Designing a minibinder against an aspartate carbamoyltransferase regulatory chain

The target comes from the regulatory chain of Cuniculiplasma aspartate carbamoyltransferase, an enzyme of pyrimidine synthesis. The site is an exposed strand beside a helix and a loop.

Target sequence: MSEEKVLKINKISDGIVIDHINPGAALEVLSVLKINGRDKLTVSVLMNVPSKKDGTKDIVKVENRKLAKKELDLISIVSPNATINVIEKFEIKEKFSVRIPREVRSIIKCSNQNCVTNSKEPVESSFKIEIEKNSEKFRCHYCERTMDIKEVRESLMK

Starting binder, 63 residues: ELEVVDEVSNFPGEFEIHRSSNHIIIIINFPNIKIIIVLPRDASSSSLDKFLDELAKFLQRPD

Predicted structure:
Amino acid sequence: MSEEKVLKINKISDGIVIDHINPGAALEVLSVLKINGRDKLTVSVLMNVPSKKDGTKDIVKVENRKLAKKELDLISIVSPNATINVIEKFEIKEKFSVRIPREVRSIIKCSNQNCVTNSKEPVESSFKIEIEKNSEKFRCHYCERTMDIKEVRESLMK
Amino acid sequence: ELEVVDEVSNFPGEFEIHRSSNHIIIIINFPNIKIIIVLPRDASSSSLDKFLDELAKFLQRPD
């Protein structure tokens, strides 16, 4: 089955298509978007699809959905090579790639239980993202504790 | 090749299995979500089990 034929199996009229998701990461993407299959949204998940670009990929299609900046940041952490296709009237209206930001606020809980951001004080979390060979490091602005990508992704799935 | 067993039949979705020259396409239909899994034609049954296990965990997660 060619990539084009697989995409045609499940066309949507309006919504989003999250393409070039790392293979195996589609359900993680749904989780960070708080989509659990019990919503009234129509969702299609394509897993392990052949890709000319990357060998294989995952794809998520959600009808009648838009993405906020924080949601795009979450997707970029889970699947940094993903592209977002905004669909209107069966046409791609807009297409762009997600990018891992240099800083994120409020979306990551610091692993240091003693961090001020984990207290009852109204301080939102803030992390700087440092990219080293083969890994991302998330450094807390307040306590300087670092989290690797595995820790961050596990925290996001809670 | 891929055999659908009782474990899969207890899964809450409806299955379709399609074969092409190079791939096996498994479609699992739920009321509001459709799952499409593309496997190589020579895929083992353990490859599909891996996907089904992850999907089952996902569907059972609380919000």
């Amino acid at each position: 089955m060619s990539e084009e034929k697989v995409l045609k199996i499940n066309k949507i009229s309006d919504g989003i298509v999250i393409d070039h998701i790392n293979p195996g990461a589609a359900l993680e993407v749904l989780s960070v978007l708080k989509i659990n299959g019990r919503d009234k949204l129509t969702v299609s998940v394509l897993m392990n699809v052949p890709s000319k670009k990357d060998g294989t990929k995952d794809i998520v299609k959600v009808e009648n959905r838009k993405l906020a900046k924080k949601e795009l940041d979450l997707i970029s952490i889970v699947s940094p090579n993903a592209t977002i296709n905004v669909i209107e009237k069966f046409e791609i209206k807009e297409k762009f790639s997600v990018r891992i930001p240099r800083e994120v606020r409020s979306i990551i809980k610091c692993s240091n239980q003693n961090c001020v951001t984990n207290s009852k004080e109204p301080v939102e979390s803030s992390f700087k993202i440092e990219i080293e060979k083969n890994s991302e490091k998330f450094r807390c602005h307040y306590c300087e504790r670092t989290m690797d990508i595995k820790e961050v992704r596990e925290s996001l799935m809670k | 090749e891929l055999e659908v067993v009782d474990e899969v039949s207890n899964f809450p979705g409806e299955f379709e299995i399609h074969r092409s020259s190079n791939h096996i396409i498994i479609i699992i239909n739920f009321p509001n979500i459709k799952i499409i899994i593309v496997l190589p034609r020579d895929a083992s049954s353990s490859s599909l089990d891996k996907f089904l296990d992850e999907l089952a965990k996902f569907l059972q997660r609380p919000d």

The binder initially pairs its third strand with the target's V43, V45 and M47, and rests its helix against target L27 and L30. All structures and outcomes here are computed predictions, not measurements. Each trial mutates the baseline, meaning the best binder so far.

1. We begin with I33->L and L39->N in the third strand. Binder I33 touches target G37, V43 and V45, while L39 grazes target N48. The variant is likely a better binder and becomes the baseline. L33 now meets target I35 and L41, and N39 hydrogen-bonds to target N48. The pose shifts too, with binder K34 pairing with target L41 in place of V45, so neither mutation can be credited alone.

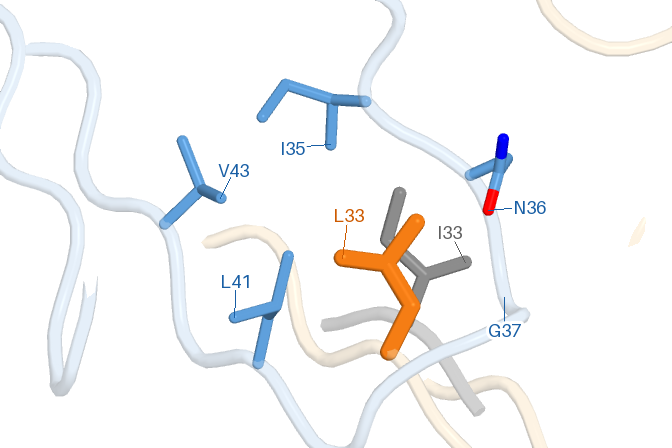
I33->L near target I35, L41 and V43, with the old binder overlaid on the new pose: old side chain gray, new orange, target residues blue. Here and below, any dashes link polar atoms that lie close in one sampled model; the description keeps to bonds found in a majority of the models.

2. Next come I17->V in the first strand and D63->Q at the C-terminus, where neither original residue holds a steady target contact. The predicted interaction is reinforced, and both mutations are kept. Q63 brushes target N36 and R38, V17 makes no lasting contact, and binder I25 reaches target M1. These small changes do not clearly explain the gain.

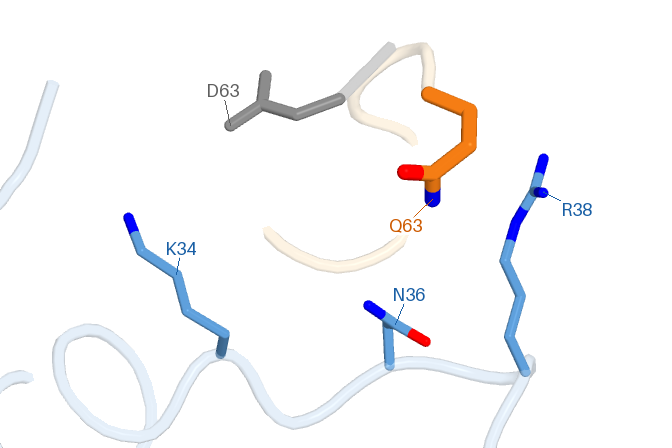
D63->Q with target K34, N36 and R38.

3. This trial pairs S21->K with I36->T. Binder loop residue S21 hydrogen-bonds to target E3; strand residue I36 touches target I9 and S44 and pairs with V43 and V45. The computed outcome is about flat, so the baseline stays. K21 keeps only the backbone bond to E3 but lies against it, while T36 loses just the S44 contact. Threonine, beta-branched like isoleucine, plausibly preserves the strand.

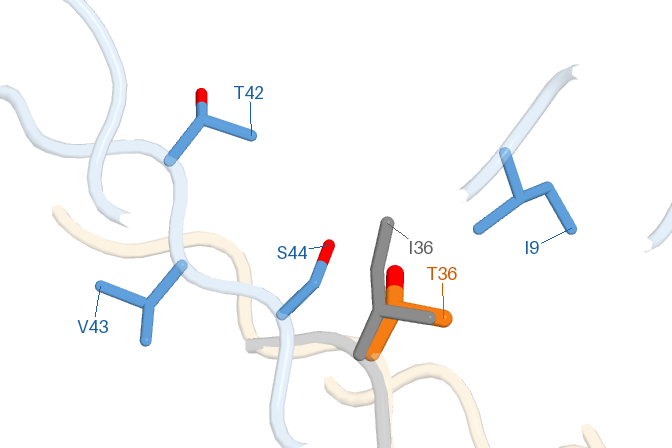
I36->T with target I9, T42, V43 and S44.

4. Consider L33->E and R61->H. Binder L33 nestles among target I35, N36, G37 and L41, and R61, in the helix, hydrogen-bonds to the backbone of target M157. The prediction is a large loss in affinity. No reliable pose emerges. Burying a carboxylate beside hydrophobic side chains is probably costly, though the shorter histidine may contribute.

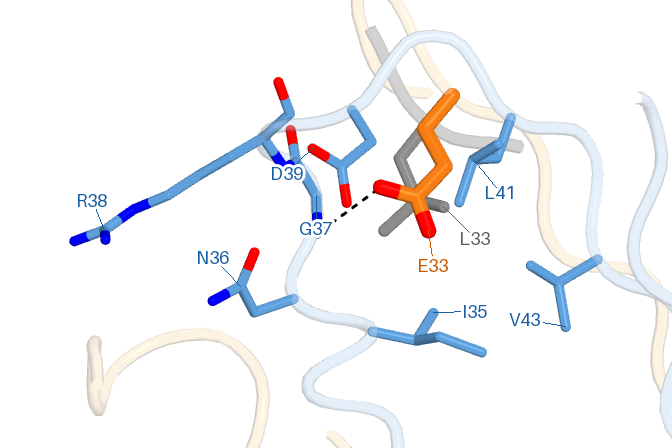
L33->E with target I35, N36, G37 and L41.

5. L48->M and E54->Q both lie in the binder's helix, where L48 skims target M47 and E54 leans on target L27. The variant is expected to fall far short of the baseline. M48 has no steady contact, Q54 still meets L27, and binder N22, A43 and F51 lose contacts with target E3, N48 and V45, respectively. The local changes hardly explain so large a drop.

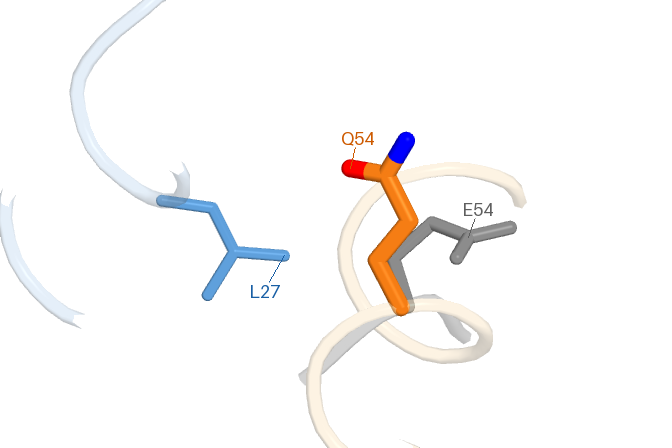
E54->Q with target L27.

6. Now take I35->V and Q63->D. Binder strand residue I35 lightly touches target V43, as Q63 does target N36 and R38. This is likely a poorer binder than the baseline. V35 keeps its faint contact, but D63 has none that persists. Together with trial 2, this suggests glutamine suits the terminus better than aspartate, although neither trial isolates it.

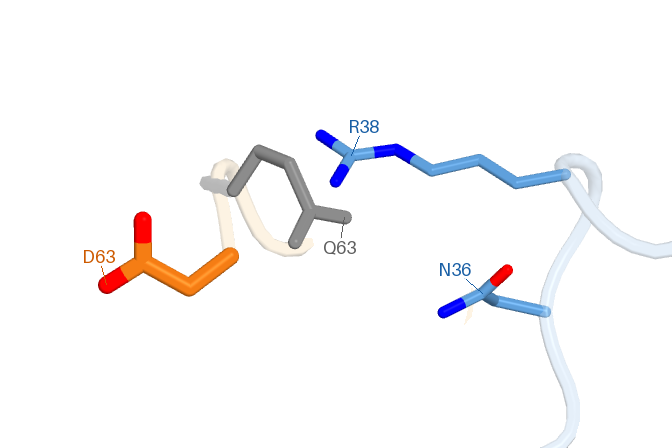
Q63->D with target N36 and R38.

7. Here the mutations are I36->L and Q63->E. Binder I36 sits in the paired strand against target I9 and S44, and Q63 skirts target N36 and R38. The modelled interaction is severely undermined. The binder finds no dependable placement. Leucine lacks the beta-branching shared by isoleucine and threonine, which may weaken the strand; the added terminal charge is another suspect.

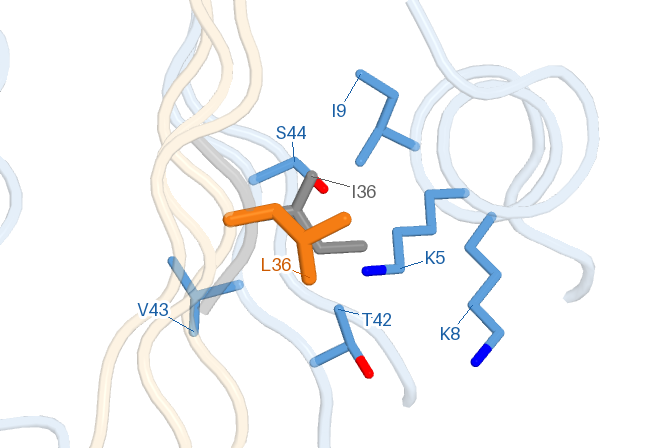
I36->L with target I9, T42, V43 and S44.

8. L33->D is combined with Q63->G. Binder L33 occupies the niche by target I35 and L41, while Q63 has only its glancing loop contacts. The computed outcome is strongly negative for binding. The model cannot place the complex with confidence. As in trial 4, an acid at position 33 probably suits these nonpolar neighbors poorly, though it again has a companion mutation.

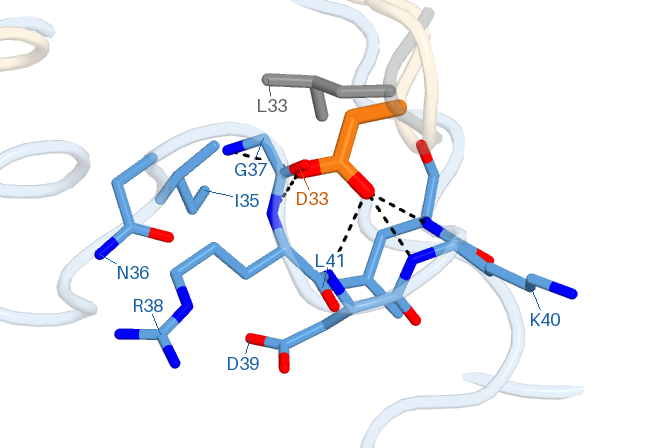
L33->D with target I35, G37, D39 and L41.

9. We turn to H23->R and S47->D. Binder H23, in the second strand, hydrogen-bonds to target E3, and S47, in the helix, to target N48. Predicted affinity drops steeply. No trustworthy pose remains. Arginine might complement E3 in charge yet be too long, and aspartate cannot donate a hydrogen bond as serine can; either could be responsible.

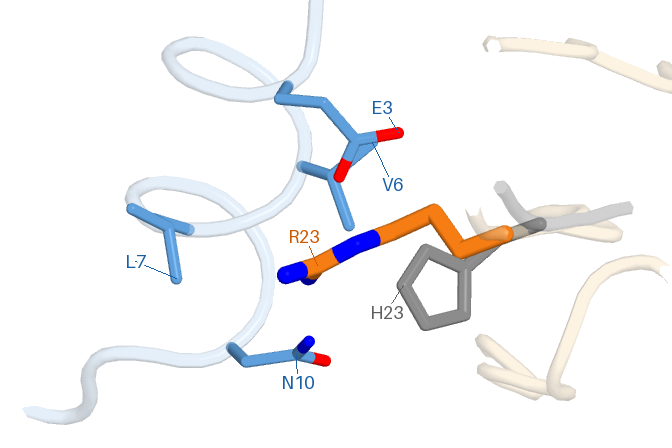
H23->R with target E3, V6, L7 and N10, the variant overlaid on the earlier pose.

10. F51->Y and E54->W alter the helix face. Binder F51 contacts target L27, V45 and M47, and E54 also touches L27. The variant is expected to trail the baseline by a wide margin. Its placement is uncertain. A hydroxyl in a hydrophobic patch and a bulky indole next door may overcrowd the interface.

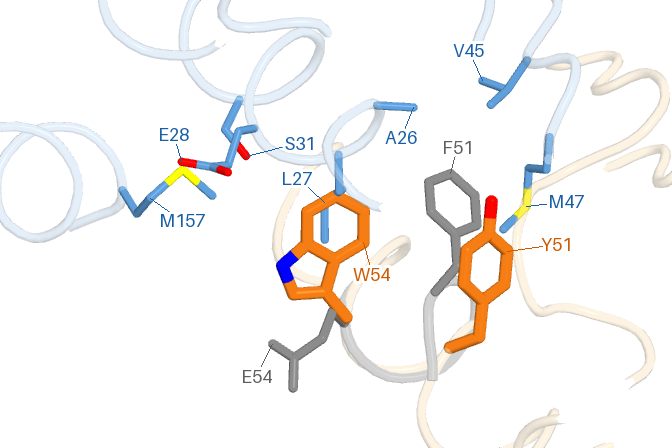
F51->Y and E54->W with target L27, V45 and M47, the variant overlaid on the earlier pose.

11. The next pair is S20->Q and K34->V. Binder loop residue S20 hydrogen-bonds to target E3; binder K34 pairs with target L41 and V43 and lies across T42. This is likely a much poorer binder. No convincing complex is modelled. Valine normally favors strands, so the cause may be the loss of lysine's long side chain or of serine's short-range bond.

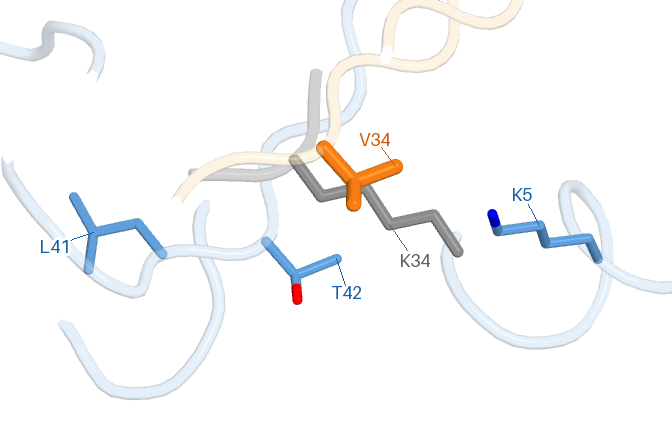
K34->V with target K5, L41 and T42.

12. P31->Q changes the loop before the third strand, and P62->N the end of the helix. Neither proline contacts the target steadily. The predicted interaction is strengthened, and this variant becomes the baseline. Binder Q31 and F30 now touch target G37, and N62 grazes target I35 and N36. Binder N32 switches its backbone pairing from target L41 to G37. Removing the prolines may let the backbone settle against this target loop.

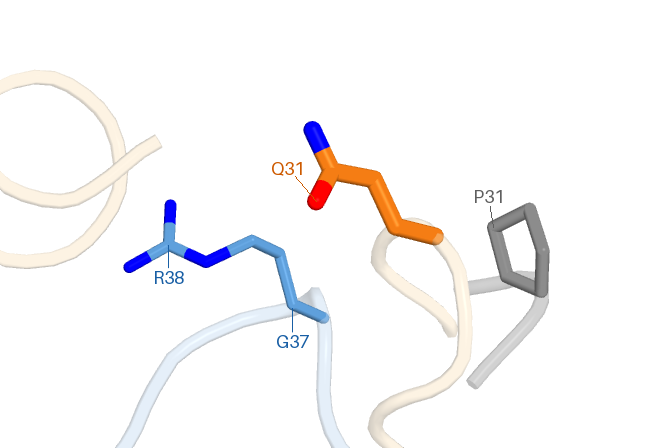
P31->Q with target G37 and R38.

13. I36->T returns, now with F58->V. Binder I36 touches target I9 and S44, while helix residue F58 covers target L27, S31 and I35. The computed outcome is negative for binding. T36 again loses S44, V58 reaches only target L30 and S31, and several contacts with target M1 disappear. Since threonine seemed tolerated in trial 3, losing the aromatic ring is the likelier cause.

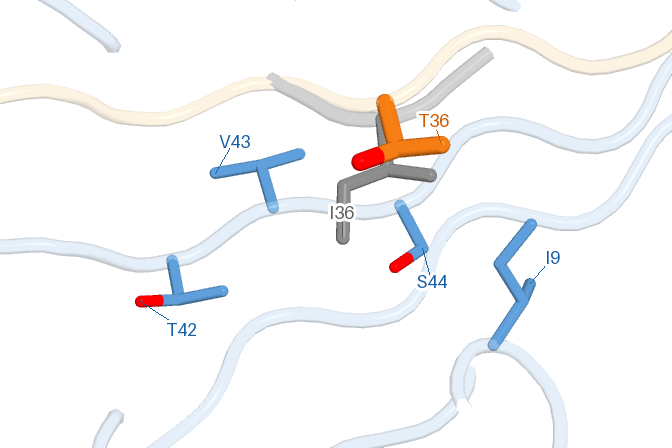
I36->T with target I9, T42, V43 and S44.

14. L55->V accompanies F58->V in the helix. Binder L55 lightly brushes target L27 and L30, and F58 spans target L27, S31 and I35. The forecast is a loss in affinity. V55 gains firmer contact with L27, but V58 again misses target L27 and I35, and bonds to target M1 and E3 vanish. Valine is probably too small to replace F58, and is also a weak helix former.

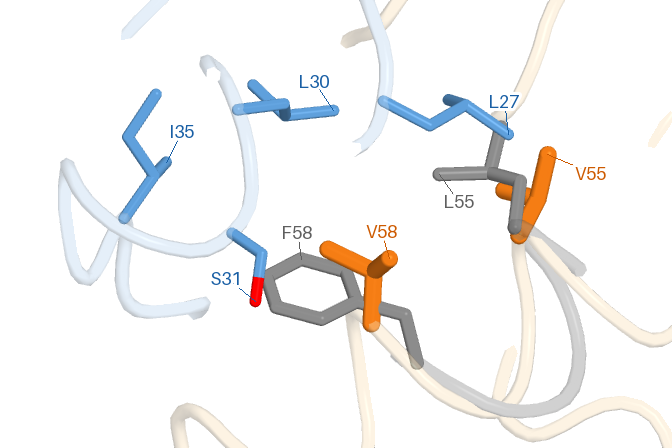
F58->V and L55->V with target L27, L30, S31 and I35.

15. I37->Q and V38->T sit in the third strand. Binder I37 rests against target M47; V38 touches target L46 and pairs with V45 and M47. The variant is expected to bind far less well than the baseline. No credible pose is found. Two polar substitutions plausibly remove the hydrophobic contacts supporting the strand pairing.

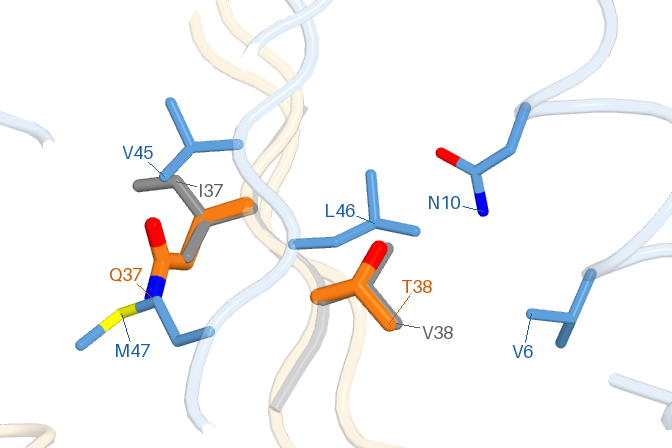
V38->T and I37->Q with target V45, L46 and M47, the variant overlaid on the earlier pose.

16. Take E1->D and L33->H. The binder's N-terminal E1 hydrogen-bonds to the backbone of target M1, and binder L33 contacts target I35, N36 and L41. This is likely a poorer binder. D1 loses its bond. H33 hydrogen-bonds to the backbone of target I35, G37, D39 and L41, but binder F30, Q31 and N32 all lose G37. The new bonds may not repay burying a polar ring and disturbing the neighboring loop.

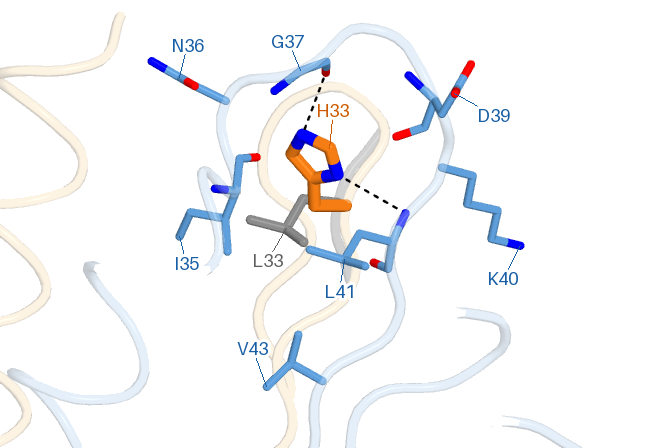
L33->H with target I35, G37, D39 and L41.

The best design overall comes from trial 12 and carries I17->V, P31->Q, I33->L, L39->N, P62->N and D63->Q. It is predicted to bind far better than the start, with a confidently modelled interface.

Final binder: ELEVVDEVSNFPGEFEVHRSSNHIIIIINFQNLKIIIVNPRDASSSSLDKFLDELAKFLQRNQ

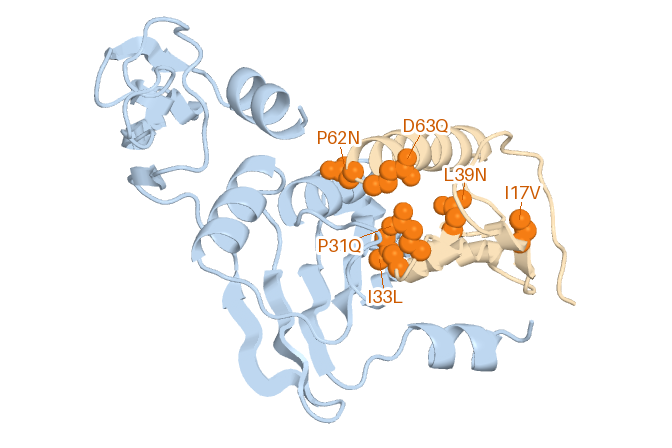
The whole final complex, target pale blue and binder pale orange, with side chains that differ from the start as orange spheres.

What does this target want? The predictions favor a strand whose backbone pairs with target L41, V43, V45 and M47 through binder positions 34, 36 and 38. They favor leucine at binder position 33, lysine at 34, a beta-branched residue at 36, and hydrophobic side chains at 37 and 38. On the binder's helix, phenylalanines at 51 and 58 cover the patch around target L27.

At the edges, the favored design offers binder S20, S21 and H23 to target E3, and binder N39 and S47 to target N48, as hydrogen-bond partners. It has amides in place of prolines at 31 and 62, and glutamine at 63. The predictions discourage acids or histidine at 33, polar residues at 37 and 38 together, added bulk at 51 and 54 together, and valine at 58. Because every trial changes two residues, each single-position preference remains an inference.